# Fitting a nanobody to a DUF1330 protein

The target is a DUF1330 domain-containing protein from Cytophagales. The binder, a nanobody, sits against a mostly helical patch bordered by strand residues.

Target sequence: MPPTQVYYTLLVYIREGQESIYQDYENKVLPLLPKYKGKLELRLKNSITSPNHPDEIHVVSFPTIADFEAYRNDPKRLSLARLFEASVAKAVLIQGIKVDSESSG

Starting nanobody: QVQLQESGGGLVQAGGSLRLSCAASGSIFKFNMMGWYRQAPGKLRELVAAIYGSGEIDYADSVKGRFTISRDNAKNTVYLQMNSLKAEDTAVYYCNALRLLEGGFEFYWGQGTQVTVSS

Structure prediction before any mutation:
């Protein structure tokens, strides 16, 4: 009955020296998640500098793939894309579902 | 490869009109946004108008009511109708398009077309 939520993990590699622009982008874009029933489940910053590891990891969830696609296409989000381009060298998006050891509410 | 080609710029008297066109070639996919930016001498490049895949449109406050953006999806072309032109509208106008990628964005820029408004 309850639909299985979809989870998106974003691995973000920030351009050298561009941390503040990246944070500005995310501070403006992440608040749009609830408009599309999205949740920020986890936001991690890498505590060890390494070129082989992402600088930030986000896990977000949505009730459906269509909700995620609507979030991606949000005009405000799209209008801020230049901040992403200026600050992010590479991003990897992974779609998945949550796997629990037992049902959790 | 994707190329954006602007046309329609030129010299016009204040109060006059121009219509800019931007045709995208080398791509069969739809863009998530197409629009126009401008850059005047000594100033930063600024958004003029954008039209999104949703059909939503944004205008800079300085051009609202004077400029109209429109799109012909069959030709993969965006237009900017510029009416009641002012000297302050003098700039190089750049076509811009944006495509969503998995995890990011891809931007495309035209080479620019000069608009000069004589007073």
């Amino acid at each position: 009955m309850p639909p299985t939520q979809v989870y998106y993990t974003l691995l973000v590699y920030i351009r050298e020296g561009q941390e503040s622009i990246y944070q500005d982008y995310e501070n403006k874009v992440l608040p749009l998640l609830p408009k599309y029933k999205g949740k920020l489940e986890l936001r991690l910053k890498n505590s060890i500098t390494s070129p082989n590891h992402p600088d930030e990891i986000h896990v977000v969830s949505f009730p459906t793939i269509a909700d995620f696609e609507a979030y991606r296409n949000d005009p405000k989000r799209l209008s801020l894309a230049r901040l992403f381009e200026a600050s992010v060298a590479k991003a990897v998006l992974i779609q998945g579902i949550k796997v629990d050891s037992e049902s959790s509410g | 490869q994707v190329q954006l080609q602007e046309s329609g710029g030129g010299l016009v008297q204040a109060g006059g009109s121009l219509r800019l066109s931007c045709a995208a070639s080398g791509s069969i996919f739809k863009f998530n946004m197409m629009g126009w930016y401008r850059q005047a001498p000594g100033k930063l490049r600024e958004l003029v108008a954008a039209i999104y895949g949703s059909g939503e449109i944004d205008y800079a406050d300085s051009v609202k009511g004077r400029f109209t953006i429109s799109r012909d999806n069959a030709k993969n072309t965006v237009y900017l109708q510029m009416n009641s032109l002012k000297a302050e509208d003098t700039a190089v106008y750049y076509c811009n398009a944006l495509r969503l990628l998995e995890g990011g964005f891809e931007f495309y820029w035209g080479q620019g077309t000069q608009v000069t408004v004589s007073s």

Numbering is sequential along each chain, not by an antibody scheme. All structures and binding changes here come from computation, not the lab. Each candidate edits the template, meaning the best design so far, and is compared with it.

## The aromatic residues of CDR3

Q: Binder Phe105 rests against the target's Arg77, Leu78, Ala81 and Phe84. Does F105R improve recognition?

A: No, predicted recognition worsens sharply. No reliable pose emerges, probably because a charged side chain suits this largely nonpolar patch poorly.

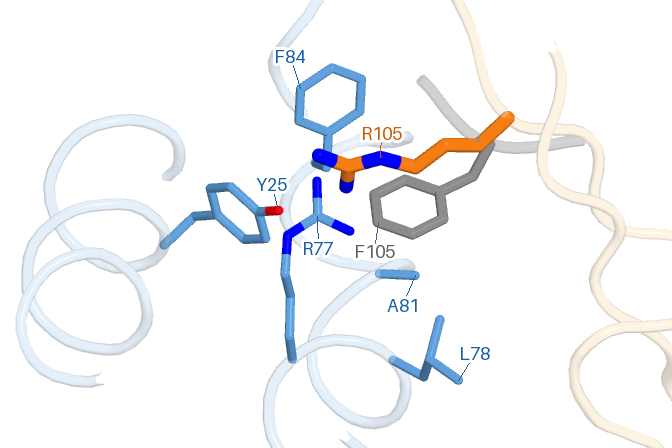
F105R is overlaid on the template's pose near target Arg77, Leu78 and Phe84, with the old side chain gray, the new one orange and target residues blue. Only one of the repeated predictions is pictured each time, with dashes for its possible hydrogen bonds; some don't hold up in repeat predictions, and the text doesn't count them.

Q: Binder Phe107 lies across target Ala81, Arg82 and Glu85. If F107D were made, would binding suffer?

A: Yes, predicted binding suffers. Asp107 only grazes target Arg82, and added contacts from binder Asn32 and Leu98 do not compensate. Aspartate likely covers too little surface, and Glu85 may repel it.

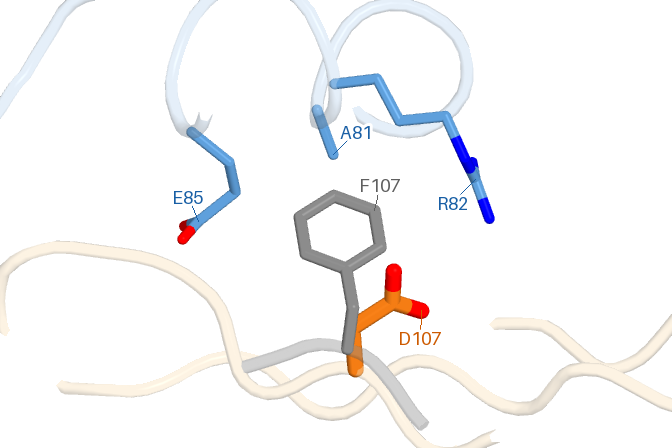
F107D is shown with target Ala81, Arg82 and Glu85.

Q: E56S changes a CDR2 residue touching target Pro75, while F107H replaces the ring over target Ala81, Arg82 and Glu85. Would this candidate lose grip?

A: Yes, its modelled grip loosens. Ser56 still reaches Pro75, but His107 keeps only Glu85. The more polar ring is a plausible cause, though neither edit is tested alone.

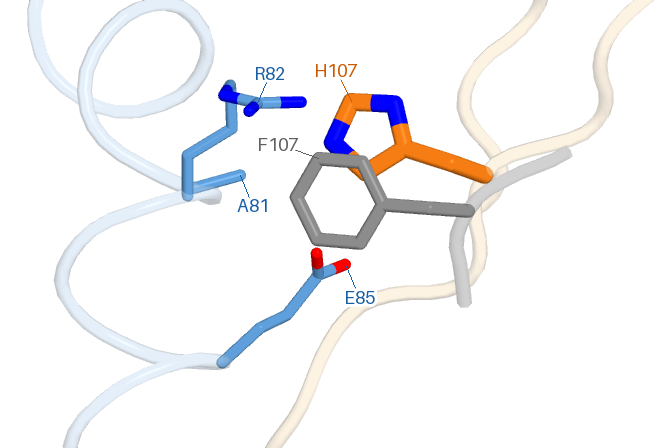
F107H is shown beside target Ala81, Arg82 and Glu85.

## Along CDR3 and its neighbouring loops

Q: Binder Met34 in CDR1 has no steady target contact, and Glu102 in CDR3 touches target Leu93. How do M34L and E102P change affinity?

A: They raise predicted affinity, and this becomes the template. Leu34 stays out of contact and Pro102 keeps Leu93. Elsewhere, binder Met33 and Leu47 reach target Leu78 and Ser79 respectively, and binder Trp109 gains a hydrogen bond to target Glu85. Proline may stiffen the loop, but the credit belongs to the pair.

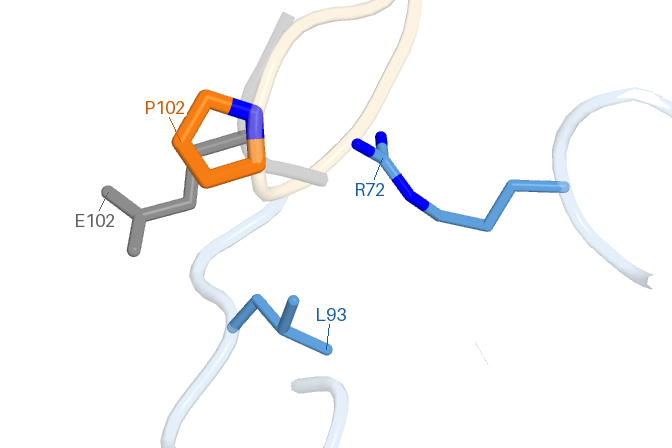
E102P is shown near target Arg72 and Leu93.

Q: Binder Ile57 in CDR2 lacks steady contact, while Phe107 covers target Ala81, Arg82 and Glu85. Is a colleague right that I57T with F107L binds more poorly?

A: No, predicted binding is comparable, and the template stays. Thr57 makes no steady contact, and Leu107 keeps Ala81 and Glu85. Binder Leu98 and Phe105 gain contacts while Glu56 loses target Pro75. Position 107 apparently need not be aromatic.

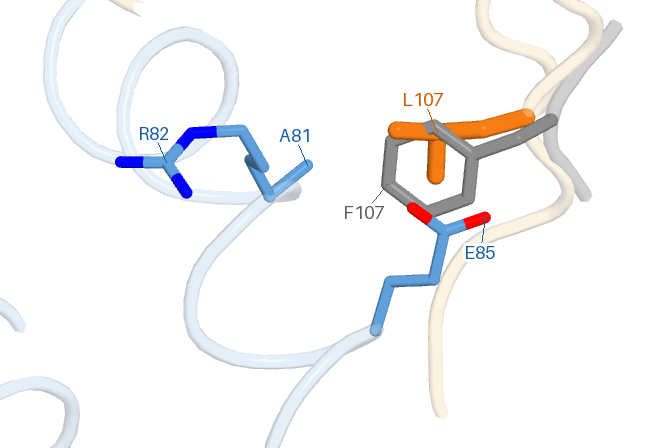
F107L is shown against target Ala81, Arg82 and Glu85.

Q: In CDR3, Leu98 grazes target Leu78 and Ala81, Leu100 touches target Arg72 and Leu78, and Phe107 spans target Ala81, Arg82 and Glu85. Do L98V, L100I and F107L improve recognition?

A: Yes, predicted recognition improves, and all three carry forward. Val98 settles on Ala81, Ile100 adds target Asn73, and Leu107 keeps the ring's partners. Binder Phe105 picks up target Tyr25 and Leu78, although binder Leu47 leaves target Ser79. Together, the reshaped nonpolar side chains may seat the loop more closely.

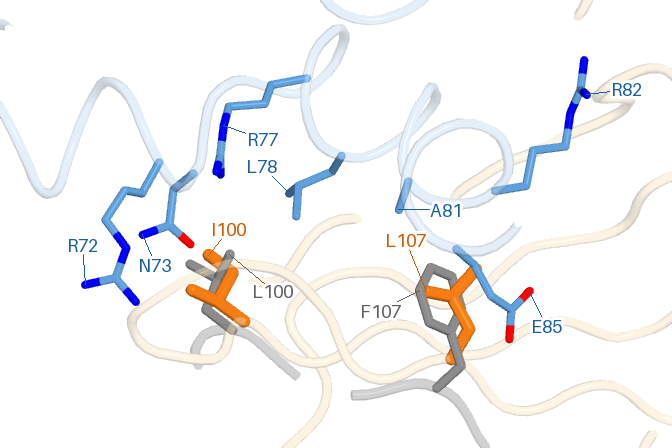
L100I and F107L are shown along the target from Arg72 and Leu78 to Glu85.

Q: Binder Leu101 forms a backbone hydrogen bond to target Arg72. If L101V were made, would binding suffer?

A: No, predicted binding actually improves, giving a new template. Val101 keeps the same bond, so contacts do not explain the gain. Valine branches next to the backbone and may steady the loop.

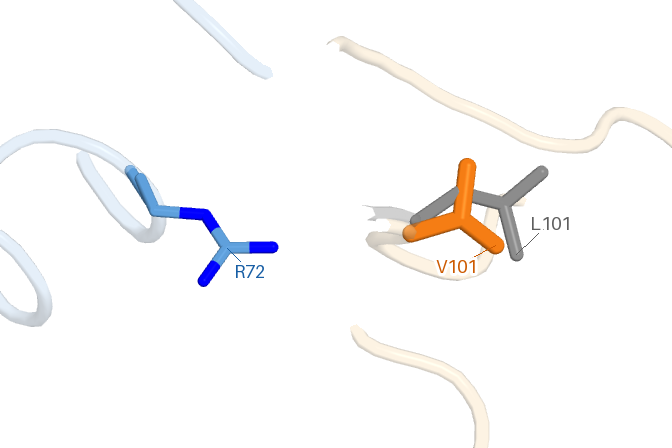
L101V is shown next to target Arg72.

## Around positions 98 and 105

Q: Binder Phe105 now nestles among target Tyr25, Arg77, Leu78, Ala81 and Phe84. Would the F105Q variant lose grip?

A: Yes, its predicted grip loosens. Gln105 hydrogen-bonds to Tyr25 but otherwise retains only Ala81. Binder Arg45 also gains a backbone hydrogen bond to target Arg82. These polar gains apparently cannot replace the ring's broad packing.

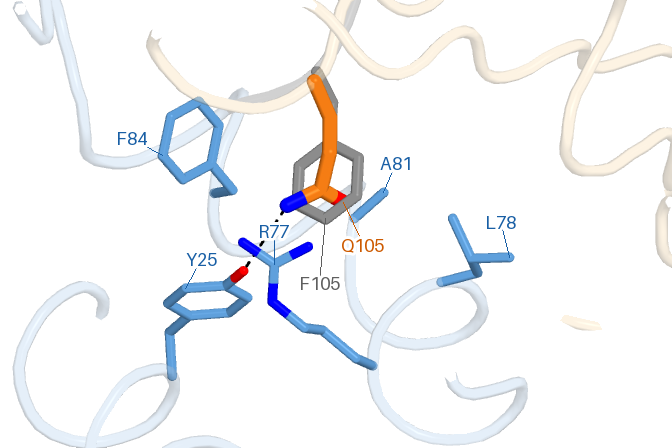
F105Q is shown among target Tyr25, Arg77, Leu78, Ala81 and Phe84.

Q: Binder Val98 touches target Ala81, Gly104 brushes target Phe84, and Phe105 fills the pocket beside it. How do V98F, G104V and F105S change affinity?

A: Predicted affinity falls steeply. The model finds no convincing pose. Crowding at 98, lost flexibility at 104 and an emptied pocket at 105 could each contribute.

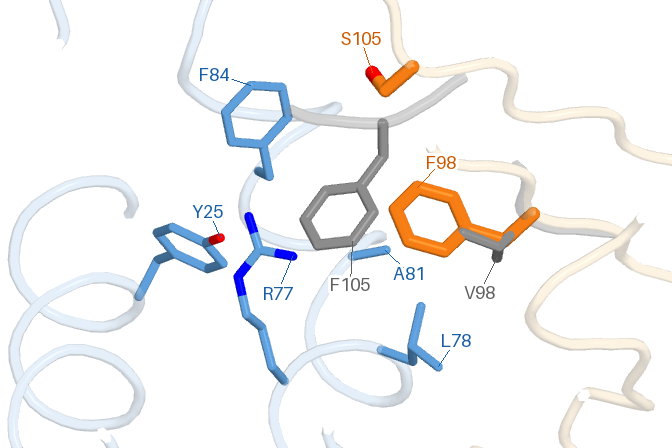
F105S and V98F are overlaid on the template's pose near target Leu78, Ala81 and Phe84.

Q: Binder Asn32 in CDR1 hydrogen-bonds to target Asn73 and touches Leu78. Binder Pro102 skims target Arg72, Ala91 and Leu93, and Phe105 occupies its pocket. Does N32R with P102K and F105Y bind more poorly, as a colleague suspects?

A: Yes, it is predicted to bind far more poorly. With no dependable pose, the cause is uncertain. Two new positive charges may be unwelcome near the target's arginines, or the tyrosine hydroxyl may not fit.

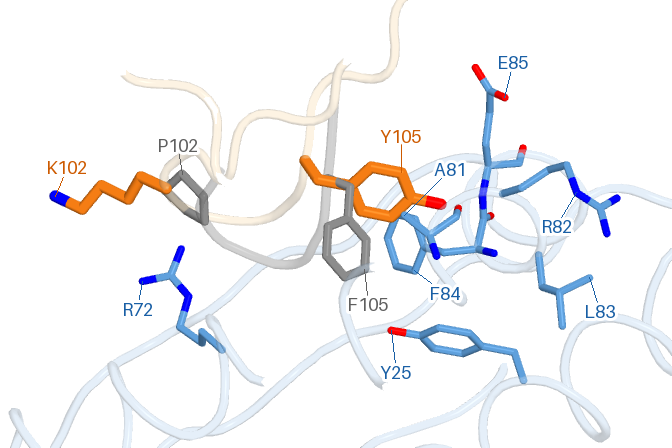
F105Y and P102K are overlaid on the template's pose near target Tyr25, Arg72 and Phe84.

Q: Binder Asp58 in CDR2 just reaches target Pro75, and Val98 sits on target Ala81. Do D58V and V98F improve recognition?

A: No, predicted recognition is much worse. The pose is again uncertain. Both candidates carrying V98F fare badly, suggesting limited room over Ala81, though that edit is never isolated.

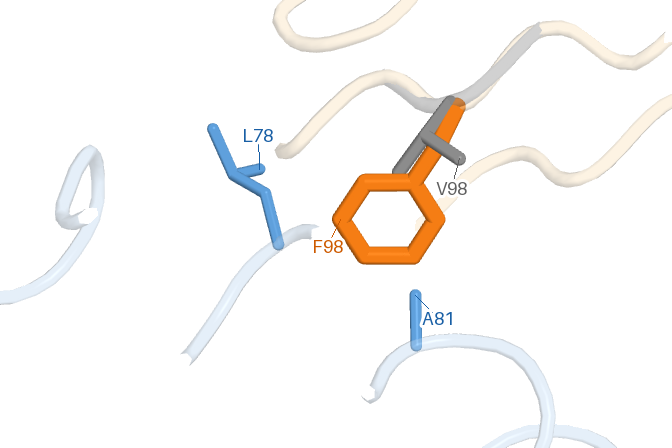
V98F is overlaid on the template's pose beside target Leu78 and Ala81.

Q: Binder Phe105 still contacts target Tyr25, Arg77, Leu78, Ala81 and Phe84. If F105L were made, would binding suffer?

A: No, predicted binding holds about steady, and the template is kept. Leu105 retains Arg77, Ala81 and Phe84. Binder Leu47 regains target Ser79, while Leu107 loses target Arg82. Leucine probably supplies enough nonpolar reach to stand in for the ring.

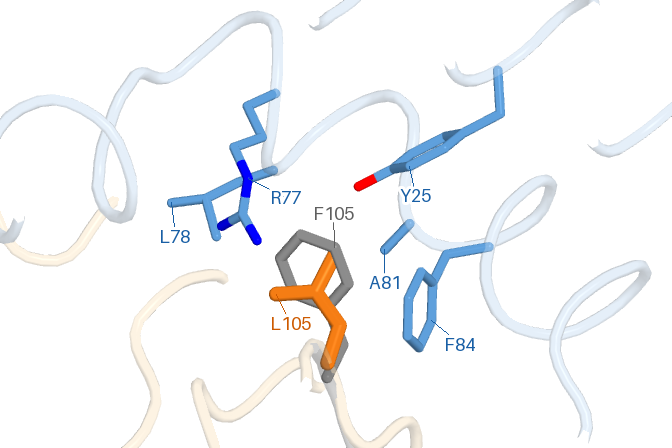
F105L is shown among target Tyr25, Arg77, Leu78, Ala81 and Phe84.

Q: F105I puts leucine's isomer in place of that same ring. Would this variant lose grip?

A: Yes, its modelled grip loosens greatly. Ile105 touches only target Ala81 and Phe84. Shape seems to matter alongside hydrophobicity: phenylalanine, leucine and even glutamine all fare better, and none branches as close to the backbone.

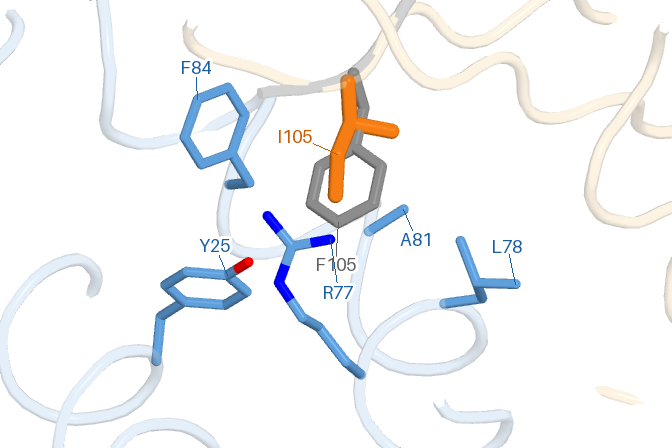
F105I is shown among target Tyr25, Arg77, Leu78, Ala81 and Phe84.

## CDR1, CDR2 and the flanks of CDR3

Q: Binder Asn32 bonds to target Asn73 and touches Leu78, Tyr52 in CDR2 lies on target Pro75 and Leu78, and Leu107 covers target Ala81, Arg82 and Glu85. How do N32K, Y52F and L107I change affinity?

A: They lower predicted affinity. Phe52 keeps its contacts, but Lys32 loses the hydrogen bond and Ile107 loses Arg82. Those losses may outweigh a new hydrogen bond from binder Tyr37 to the backbone of target Ser79.

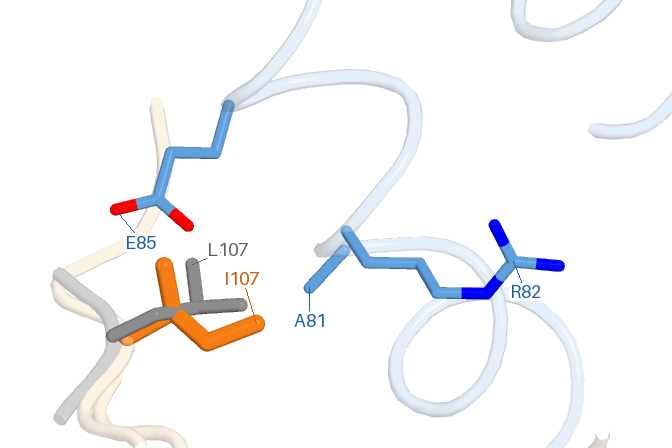
L107I is shown with target Ala81, Arg82 and Glu85.

Q: N32P, Y52R and L107S replace the same three template residues. Is a colleague right to expect poorer binding?

A: Yes, predicted binding is far weaker. Pro32 loses target Asn73, and Arg52 loses target Leu78. Ser107 trades its packing for hydrogen bonds to target Glu85, while binder Val98 and Trp109 lose their contacts. The combined loss of packing probably outweighs the new bonds.

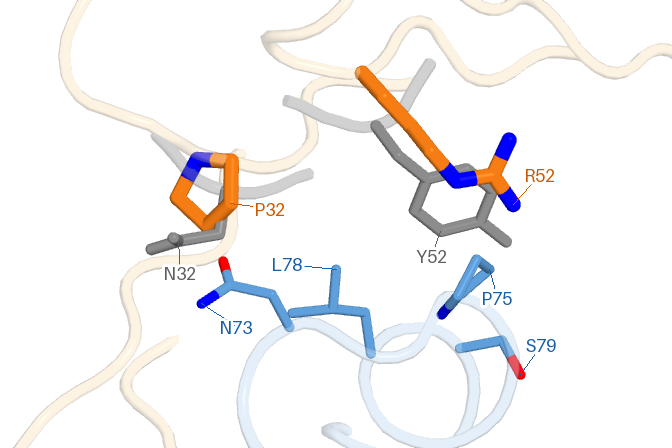
Y52R and N32P are shown near target Asn73, Pro75, Leu78 and Ser79.

Q: Binder Ile100 touches target Arg72, Asn73 and Leu78, and Leu107 spans target Ala81, Arg82 and Glu85. Do I100V and L107F improve recognition?

A: No, predicted recognition drops sharply. Phe107 keeps leucine's partners, but Val100 holds only Arg72. Binder Val98 leaves target Ala81, while Pro102 settles on target Leu93. Since earlier templates tolerate Phe107, the shorter valine is the likelier cause, though unproven.

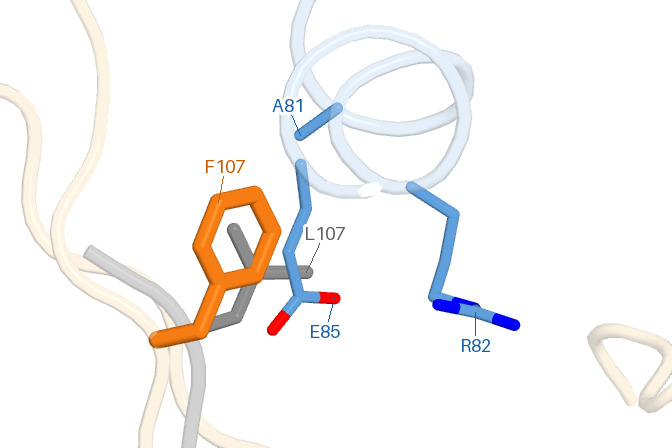
L107F is shown against target Ala81, Arg82 and Glu85.

## The whole interface

The best design is the template completed by L101V, carrying M34L, L98V, L100I, L101V, E102P and F107L. Its interface is confidently modelled, and it is predicted to bind far better than the starting nanobody.

Final sequence: QVQLQESGGGLVQAGGSLRLSCAASGSIFKFNMLGWYRQAPGKLRELVAAIYGSGEIDYADSVKGRFTISRDNAKNTVYLQMNSLKAEDTAVYYCNAVRIVPGGFELYWGQGTQVTVSS

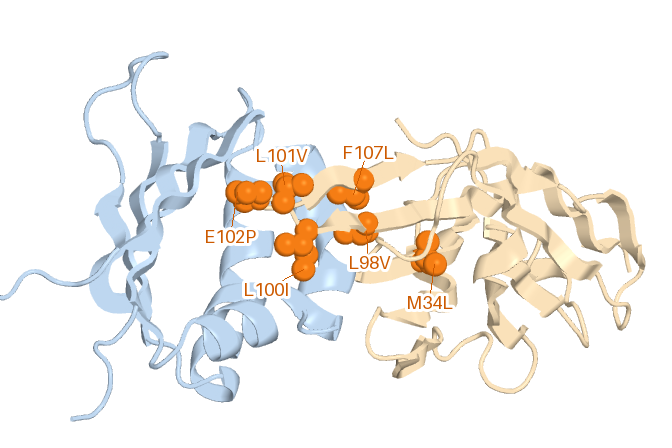
The final complex shows the target in pale blue, the binder in pale orange and the changed side chains as orange spheres.

The predictions favor a nonpolar CDR3 fitted closely to the target's helical patch. Binder position 105 wants phenylalanine or leucine against target Arg77, Ala81 and Phe84. Position 107 takes leucine or phenylalanine across target Ala81, Arg82 and Glu85. The best loop also has a compact Val98, an Ile100 that reaches target Leu78, and Val101 bonding through the backbone to target Arg72, followed by Pro102.

Around this core, the predictions favor keeping binder Asn32 and Trp109 for their hydrogen bonds to target Asn73 and Glu85, and Tyr52 over target Pro75 and Leu78. They argue against polar or charged residues at 105 and 107, and against isoleucine at 105. More tentatively, because these edits come only in combinations, they disfavor a bulky ring at 98 and a shorter side chain at 100.